The starting design was an antibody Fv, modelled against the ribonuclease P protein component of an unclassified Parcubacteria-group bacterium. All structures and changes in binding described here were predicted, not measured.

Target: MLPKPHRLNRSKDISHVFQKGRSFFTKILGFKVVKNHLGVSRFGIITSIKVEKRATKRNKIKRRIREIIRLKLPDIKEGYDFLIIALPPIVDKNYQEISETIHQILQKLKLLNK

Starting design: VH: QVQLQESGPGLVKPSETLSLTCTVSGGSISSENVMWGWIRQPPGKGLEWIGSIFSLEALTYNPSLKSRVTISVDTSKNQFSLKMNSMTAADTAVYYCARFEQLEDEETGRYGPFGIDYWGQGTLVTVSS VL: QSALTQPPSVSGAPGQRVAISCTGSSANIVRYDSVHWYQQLPRTAPKLLIYGNDIRASGVPDRFSGSQSGTSASLVITGLQPEDEADYFCQSWYFLDFIQVFGTGTKVTVL

The two are predicted to dock like this:
């Protein structure tokens, strides 16, 4: 579970990131990101029935992504709102593959502290 | 620089299969997070996307054409191909291959996903009885 | 198949400003990520002009600019020149399935 300050869950905030965020997409995940004014980064995760029809399996995908983000929080720049968009091929990927993809996207977007 | 060149027949009979190949030079078809695709333009009309392959694995087709379109890749020849079955006169068009890239603005670090930075020259395919 | 709606034609005298709209439905705003613009000279392949709503491609003059708001995007040409006479297409895509969508096209005429 992400700590409460790092949760992006209000529909207005999600819509803002979706419309204004800069983007990078791989075959399994897409990110949309916009600077916020909060001093902390917040994360929302989007799945749809196109990814997986069963809600319980969609929730497992979301939980895995949240865990990966939680472990990477110290390395992620603060002050950004993120939408993480699961894409259909993610259902066939293991934890390590998803973690590596998230890391590569963060590098491309220049959102790692290093 | 990357160049794309279409090859294949300029004339196809009704009901037959169109087969086109796009040869990529000056870059690798195996590049990560790149999309390769086919677009057509009937004479005097607009552009219609046919289908694409993303990162050599994720195939997507225009829903209106999906039942008769196949895109494939030959990495050893640095090529990707289009097959379109059951051609009719309505399929007469210039056919382009294209590279869709996640285009970076290096000054700001912003990306524009899937803009087309390289087009082939286009090849006219005529379907006539 | 969906298309993005553009005016069929616009015109202006040299030095004037023209604007080209590219409009999706309200349902499509949730599905589009960013808008790209292409210039097509007669008997040639299209050429990238603007990507990511408002970023000029390499070698594109400052008189070309793009913007996006709501369900609409716009390409503006200021200081219109004779060589700007061409067809212009917008393009976007649906983020969940990578389906690509082109605009209906706009012919720019320089008077």
């Amino acid at each position: 579970m992400l700590p409460k300050p790092h949760r992006l869950n209000r529909s207005k905030d999600i819509s803002h990131v979706f419309q204004k965020g800069r983007s990078f997409f791989t075959k399994i995940l897409g990110f949309k990101v916009v600077k916020n004014h909060l001093g902390v980064s917040r994360f929302g995760i989007i799945t749809s029935i196109k990814v997986e029809k069963r809600a319980t399996k969609r929730n497992k995908i979301k939980r895995r992504i949240r865990e990966i983000i939680r472990l990477k929080l110290p390395d992620i720049k603060e002050g950004y709102d993120f939408l993480i968009i699961a894409l259909p091929p993610i259902v066939d990927k293991n934890y390590q593959e998803i973690s590596e993809t998230i890391h590569q996207i963060l590098q491309k977007l220049k959102l790692l502290n290093k | 620089q990357v160049q794309l060149q279409e090859s294949g027949p300029g004339l196809v009979k009704p009901s037959e299969t169109l087969s086109l190949t796009c040869t990529v030079s000056g870059g690798s078809i195996s590049s990560e997070n790149v999309m390769w695709g086919w677009i057509r333009q009937p004479p005097g009309k607009g552009l219609e996307w046919i289908g694409s392959i993303f990162s050599l694995e994720a195939l997507t087709y225009n829903p209106s054409l999906k039942s008769r379109v196949t895109i494939s890749v030959d990495t050893s020849k640095n090529q990707f191909s289009l097959k379109m079955n059951s051609m009719t006169a309505a399929d007469t068009a210039v056919y382009y291959c294209a590279r869709f890239e996640q285009l970076e603005d290096e000054e700001t670090g912003r990306y524009g996903p899937f803009g087309i930075d390289y087009w082939g020259q286009g090849t006219l395919v005529t379907v006539s009885s | 198949q969906s298309a993005l709606t553009q005016p069929p034609s616009v015109s202006g005298a040299p030095g004037q400003r023209v604007a080209i709209s590219c409009t999706g439905s309200s349902a499509n705003i949730v599905r589009y990520d960013s808008v790209h613009w292409y210039q097509q000279l007669p008997r040639t392949a299209p050429k990238l002009l603007i990507y990511g709503n408002d970023i000029r491609a390499s070698g594109v003059p400052d008189r070309f600019s793009g913007s996006q708001s709501g369900t609409s995007a716009s390409l503006v040409i200021t200081g219109l020149q004779p060589e700007d006479e061409a067809d212009y297409f917008c393009q976007s895509w649906y983020f969940l399935d990578f389906i690509q969508v082109f605009g209906t096209g706009t012919k720019v005429t320089v008077l």

Numbering runs sequentially along each chain; binder residues carry VH or VL, and unprefixed residues are the target's. The Fv sat over the strand containing F24 and F25. VH F54, VH Q102, VH P113, VH F114, VL W93 and VL F95 surrounded F25, and VH Q102 also hydrogen-bonded to its backbone. Around this largely aromatic centre, acidic side chains formed salt bridges with K27, K32, K50 and K110.

## Step 1

VH A58Y/VL V30E was predicted to enhance affinity and became the parent sequence. VH A58 had only grazed K27, whereas the tyrosine reached P88 and P89, whose rings make good partners for an aromatic face. Position VL 30 made no steady contact either way, but VL R31 no longer lay near the like-charged K50. Added packing and reduced repulsion may both have helped.

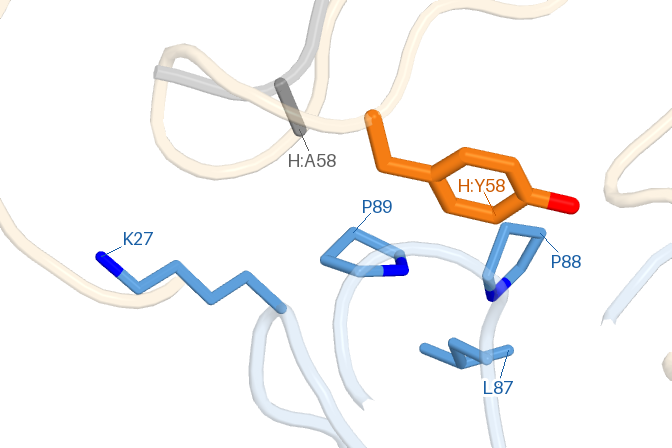
VH A58Y beside K27, L87, P88 and P89, with the old side chain gray, the new one orange and target residues blue. In every panel, a dashed line is a polar contact in that particular model; some don't hold up in repeat predictions, and the text doesn't count them.

## Step 2

VL R31S/F95W was computed to destabilize binding, so the parent stood. The tryptophan kept the phenylalanine's contacts with F18, F25 and I85 and added I46, while neither residue at VL 31 engaged the target. The contacts do not explain the loss, although the larger ring may have fitted awkwardly.

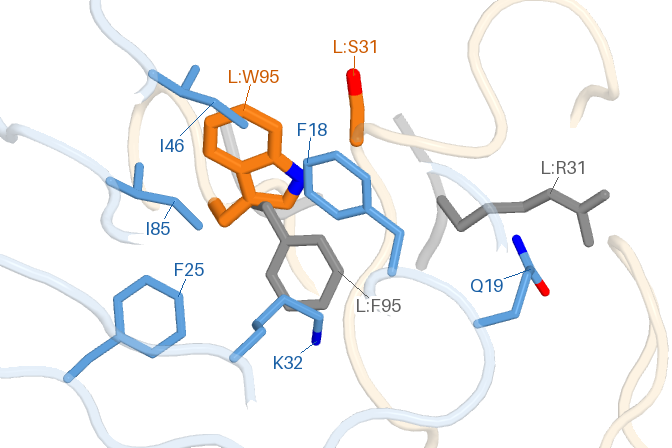
VL R31S/F95W with F18, F25, I46 and I85.

## Step 3

The complex bearing VH F54Q/E57Y/P113S was predicted to be far looser than the parent's, and the edits were dropped. The variant could not be placed reliably on the target. In the parent, VH F54 lay along F25, T26 and K27, VH P113 rested on S23 and F25, and VH E57 paired with K27 and K93. Removing two nonpolar contacts and a complementary charge together was probably too much.

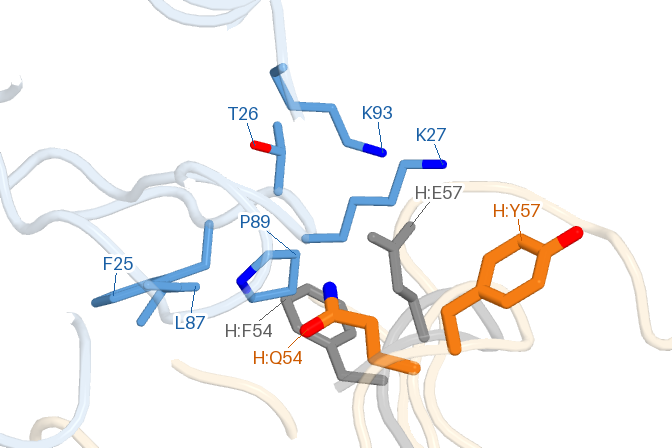
VH F54Q/E57Y, laid onto the parent's pose, near F25, K27 and K93.

## Step 4

Versus the parent, VH Q102D/Y111A/P113K with VL F95P was predicted to bind far worse and was discarded. Again, no trustworthy pose emerged. VH Q102 had supplied the hydrogen bond to the F25 backbone, VH Y111 had covered F24 and K108, and the other two had helped enclose F25. The edits likely stripped that packing while introducing charges beside it, but none can be blamed individually.

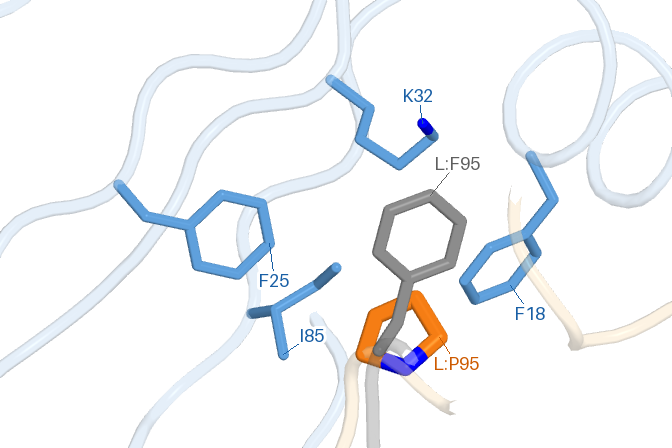
VL F95P with F18, F25, K32 and I85.

## Step 5

VH F54Y/Y111W came out as a large predicted loss and was not kept. VH Y54 held T26 and K27 but lost F25. VH W111 retained F24 and K108 and added a hydrogen bond to the K108 backbone. Elsewhere, VH N33 left F24 and VH E104 lost its salt bridge to K110. Even conservative aromatic enlargements could apparently unsettle the centre by more than a hydrogen bond repaid.

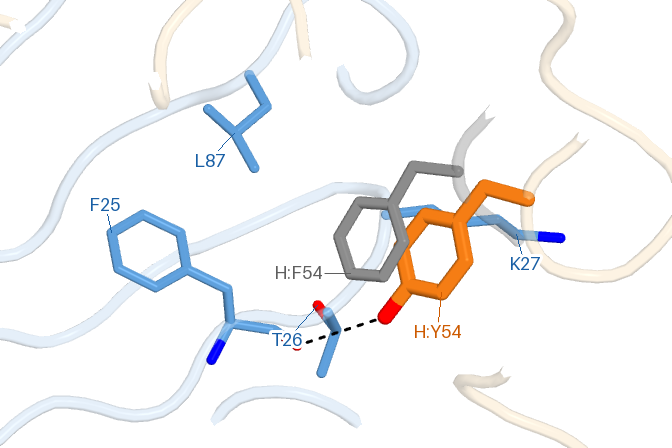
VH F54Y beside F25, T26 and K27.

## Step 6

With VH N33Y/VL F95I, binding was expected to increase, and this became the parent. VH Y33 met F24 and T26 as the asparagine had, presumably with a broader surface. VL I95 kept F18 and F25 and exchanged I85 for K32. The salt bridge from VH E104 to K110 disappeared, suggesting it was dispensable.

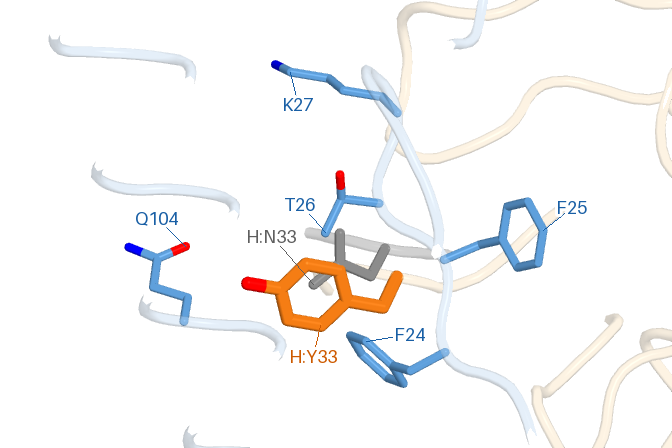
VH N33Y near F24, T26 and Q104.

## Step 7

VH S31T/E104Y with VL R31F/D33E was predicted to enhance affinity, and all four edits were carried forward. VL F31 packed against F18, where the arginine had made no steady contact. VL E33, a methylene longer than aspartate, kept the K32 salt bridge while hydrogen-bonding to S23 and touching F25. VH P113 regained F25, and VL I95 reached I85. VH T31 stayed clear and VH Y104 only brushed K110, making the VL edits the likelier contributors.

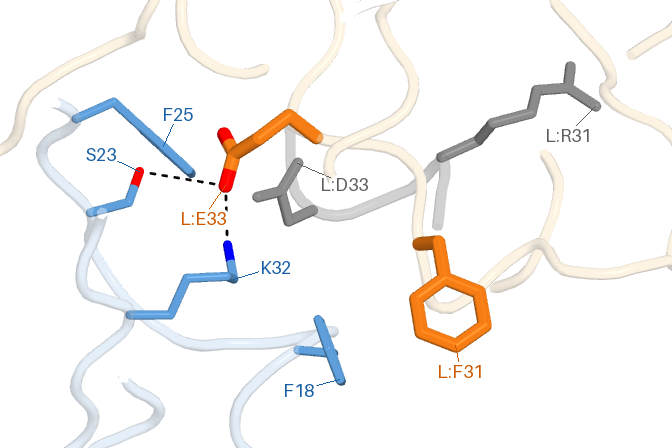
VL R31F/D33E with F18, S23, F25 and K32, the old binder laid onto the new pose.

## Step 8

VH L56N/G115V was computed to destabilize binding and was set aside. Neither position held a steady target contact before or after. Nevertheless, VH Y111 lost L109, and both VH P113 and VL E33 lost F25. The effect was presumably indirect, perhaps because valine restricted a CDR-H3 conformation that glycine allowed.

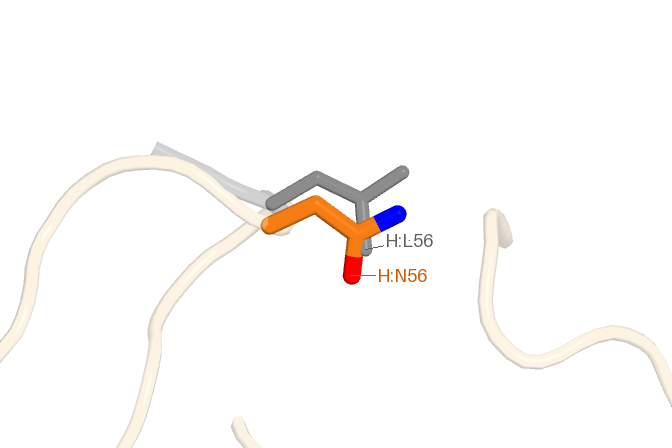
VH L56N, with no target residue close enough to draw.

## Step 9

The complex with VH Y33G/VL I95F was predicted to be far looser, leaving the parent unchanged. By now VH Y33 packed against F24, T26 and K108 and hydrogen-bonded to Q104; glycine did none of this. Restoring phenylalanine at VL 95 preserved F18, F25 and I85 but gave up K32. The missing tyrosine seems the larger cost.

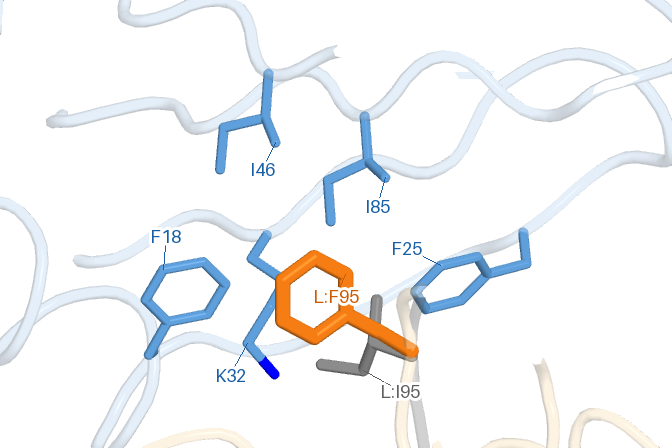
VL I95F with F18, F25, K32 and I85.

## Step 10

Against the parent, VH S30T/VL W93F was predicted to bind worse and was not retained. Position VH 30 had no steady contact in either form. VL W93 had leaned on F25, a contact the smaller ring did not maintain in this variant, which may have contributed.

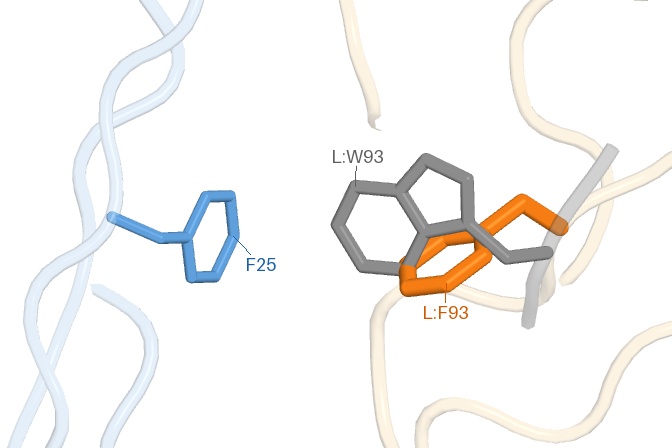
VL W93F near F25.

## Step 11

VH Y33R/G109K with VL E30D/L96F gave a large predicted loss and was rejected. VH R33 retained only F24, and VH K109, like the glycine, merely skimmed R22. Both added positive charge near a basic surface. VL D30 lost the glutamate's light contacts with S15, F18 and Q19. VL F96 packed against I46, T47, S48, K50 and I85, well beyond the leucine's slight touch, but VH F54 lost F25, VH S55 lost K27 and VL I95 lost K32. Extra packing at the edge apparently could not offset these losses.

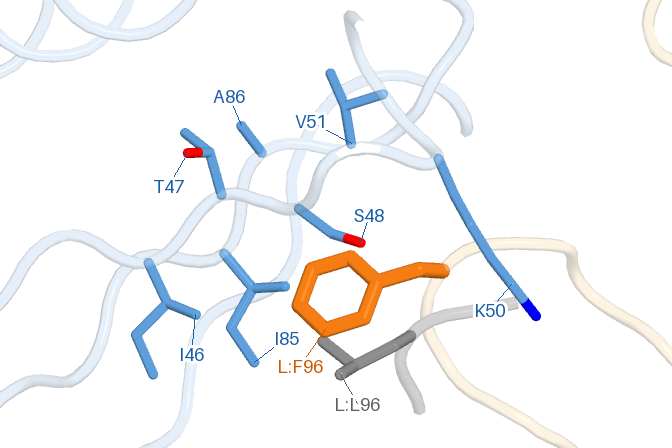
VL L96F among I46, T47, S48, K50 and I85.

## Step 12

With VH Y33F/Y104W and VL I95V/D97Y, binding was expected to decrease, so the parent stayed. VH F33 kept F24 and T26 but lost K108 and, lacking the hydroxyl, the bond to Q104. The shorter VL V95 lost F18 and I85, VL Y97 had less hold on K50 than the aspartate, and VH W104 drifted from K110. VH Y111 gained a backbone hydrogen bond with S23 but left L109, while VH P113 and VL E33 left F25. The cost was probably shared.

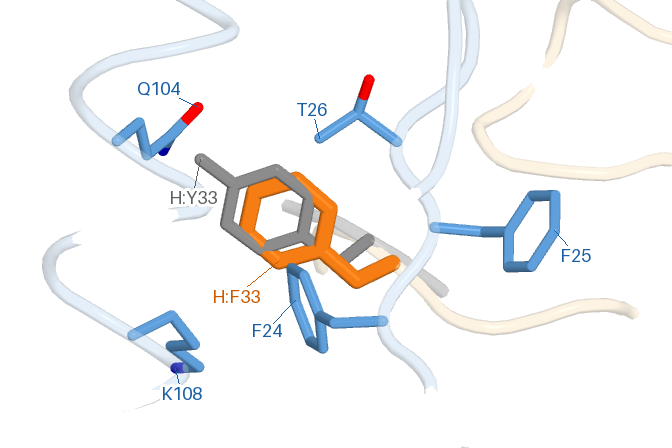
VH Y33F near F24, T26, Q104 and K108.

## Step 13

VH Y33V/R110K was predicted to reduce affinity and was dropped. Valine only grazed F24, F25 and T26, reaching neither Q104 nor K108. VH K110 lost the arginine's faint contact with R22, though VH P113 picked up S23. Tyrosine's length and hydroxyl again appeared to matter.

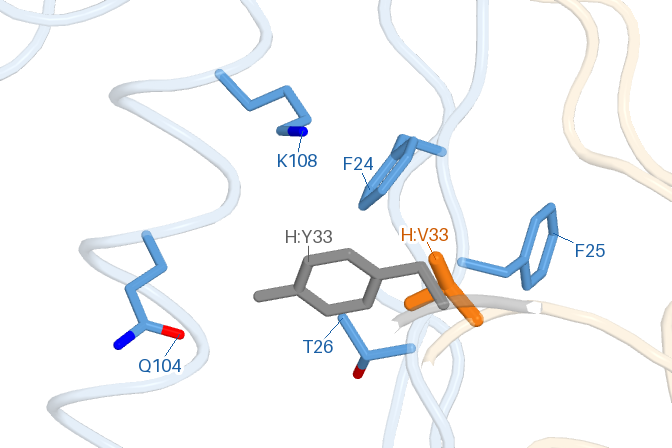
VH Y33V near F24, F25, T26, Q104 and K108.

## Step 14

VH D117A with VL N28D/W93F was computed to stabilize binding and became the parent. Neither VH 117 nor VL 28 had a steady target contact before or after, and this time VL F93 stayed against F25. The contacts do not explain the gain. Because VL W93F also appeared in step 10, its effect may depend on the accompanying edits.

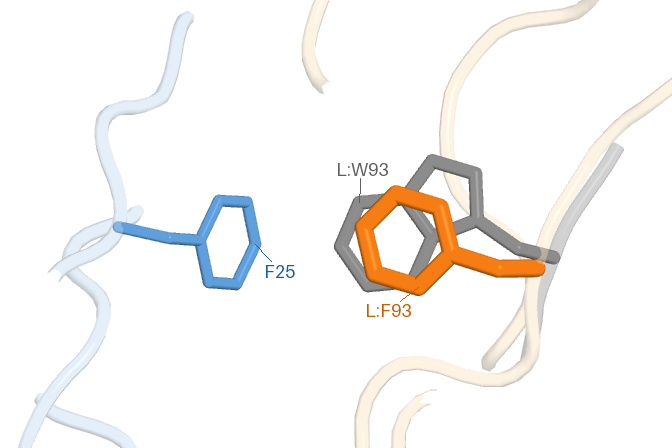
VL W93F beside F25.

## The final design

The step 14 variant was the best overall, with a confidently modelled interface and far better predicted binding than the start. It carried VH S31T/N33Y/A58Y/E104Y/D117A and VL N28D/V30E/R31F/D33E/W93F/F95I.

Final design: VH: QVQLQESGPGLVKPSETLSLTCTVSGGSISTEYVMWGWIRQPPGKGLEWIGSIFSLEYLTYNPSLKSRVTISVDTSKNQFSLKMNSMTAADTAVYYCARFEQLYDEETGRYGPFGIAYWGQGTLVTVSS VL: QSALTQPPSVSGAPGQRVAISCTGSSADIEFYESVHWYQQLPRTAPKLLIYGNDIRASGVPDRFSGSQSGTSASLVITGLQPEDEADYFCQSFYILDFIQVFGTGTKVTVL

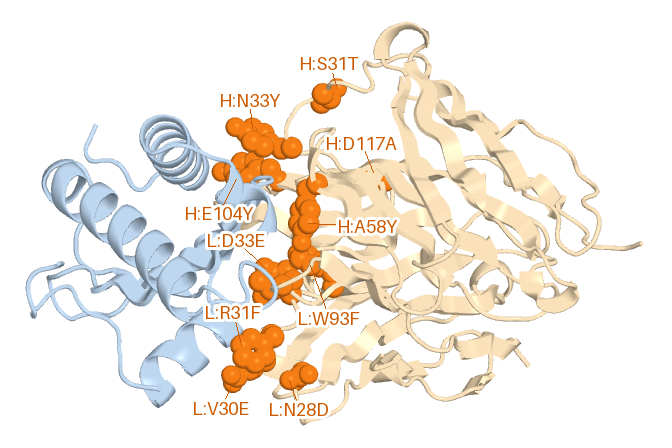
The final complex, target pale blue and binder pale orange, with side chains that differ from the start as orange spheres.

The predictions favor enclosing F25 with nonpolar side chains at VH F54, VH P113, VH F114, VL F93, VL I95 and VL F98, while VH Q102 hydrogen-bonds to its backbone. They favor aromatics around that centre: VH Y33 on F24 and reaching Q104, VH Y111 on F24 and L109, VH Y58 on P88 and P89, and VL F31 on F18. The surrounding lysines suit acids, with VH E57 for K27 and K93, VL E33 for K32 and VL D97 for K50.

Although no edit was tested alone, the predictions argue against replacing VH Y33, disturbing VH F54, putting tryptophan or proline at VL 95, or adding positive charge near this face. New contacts at the edge were poor compensation when the packing around F24 and F25 loosened.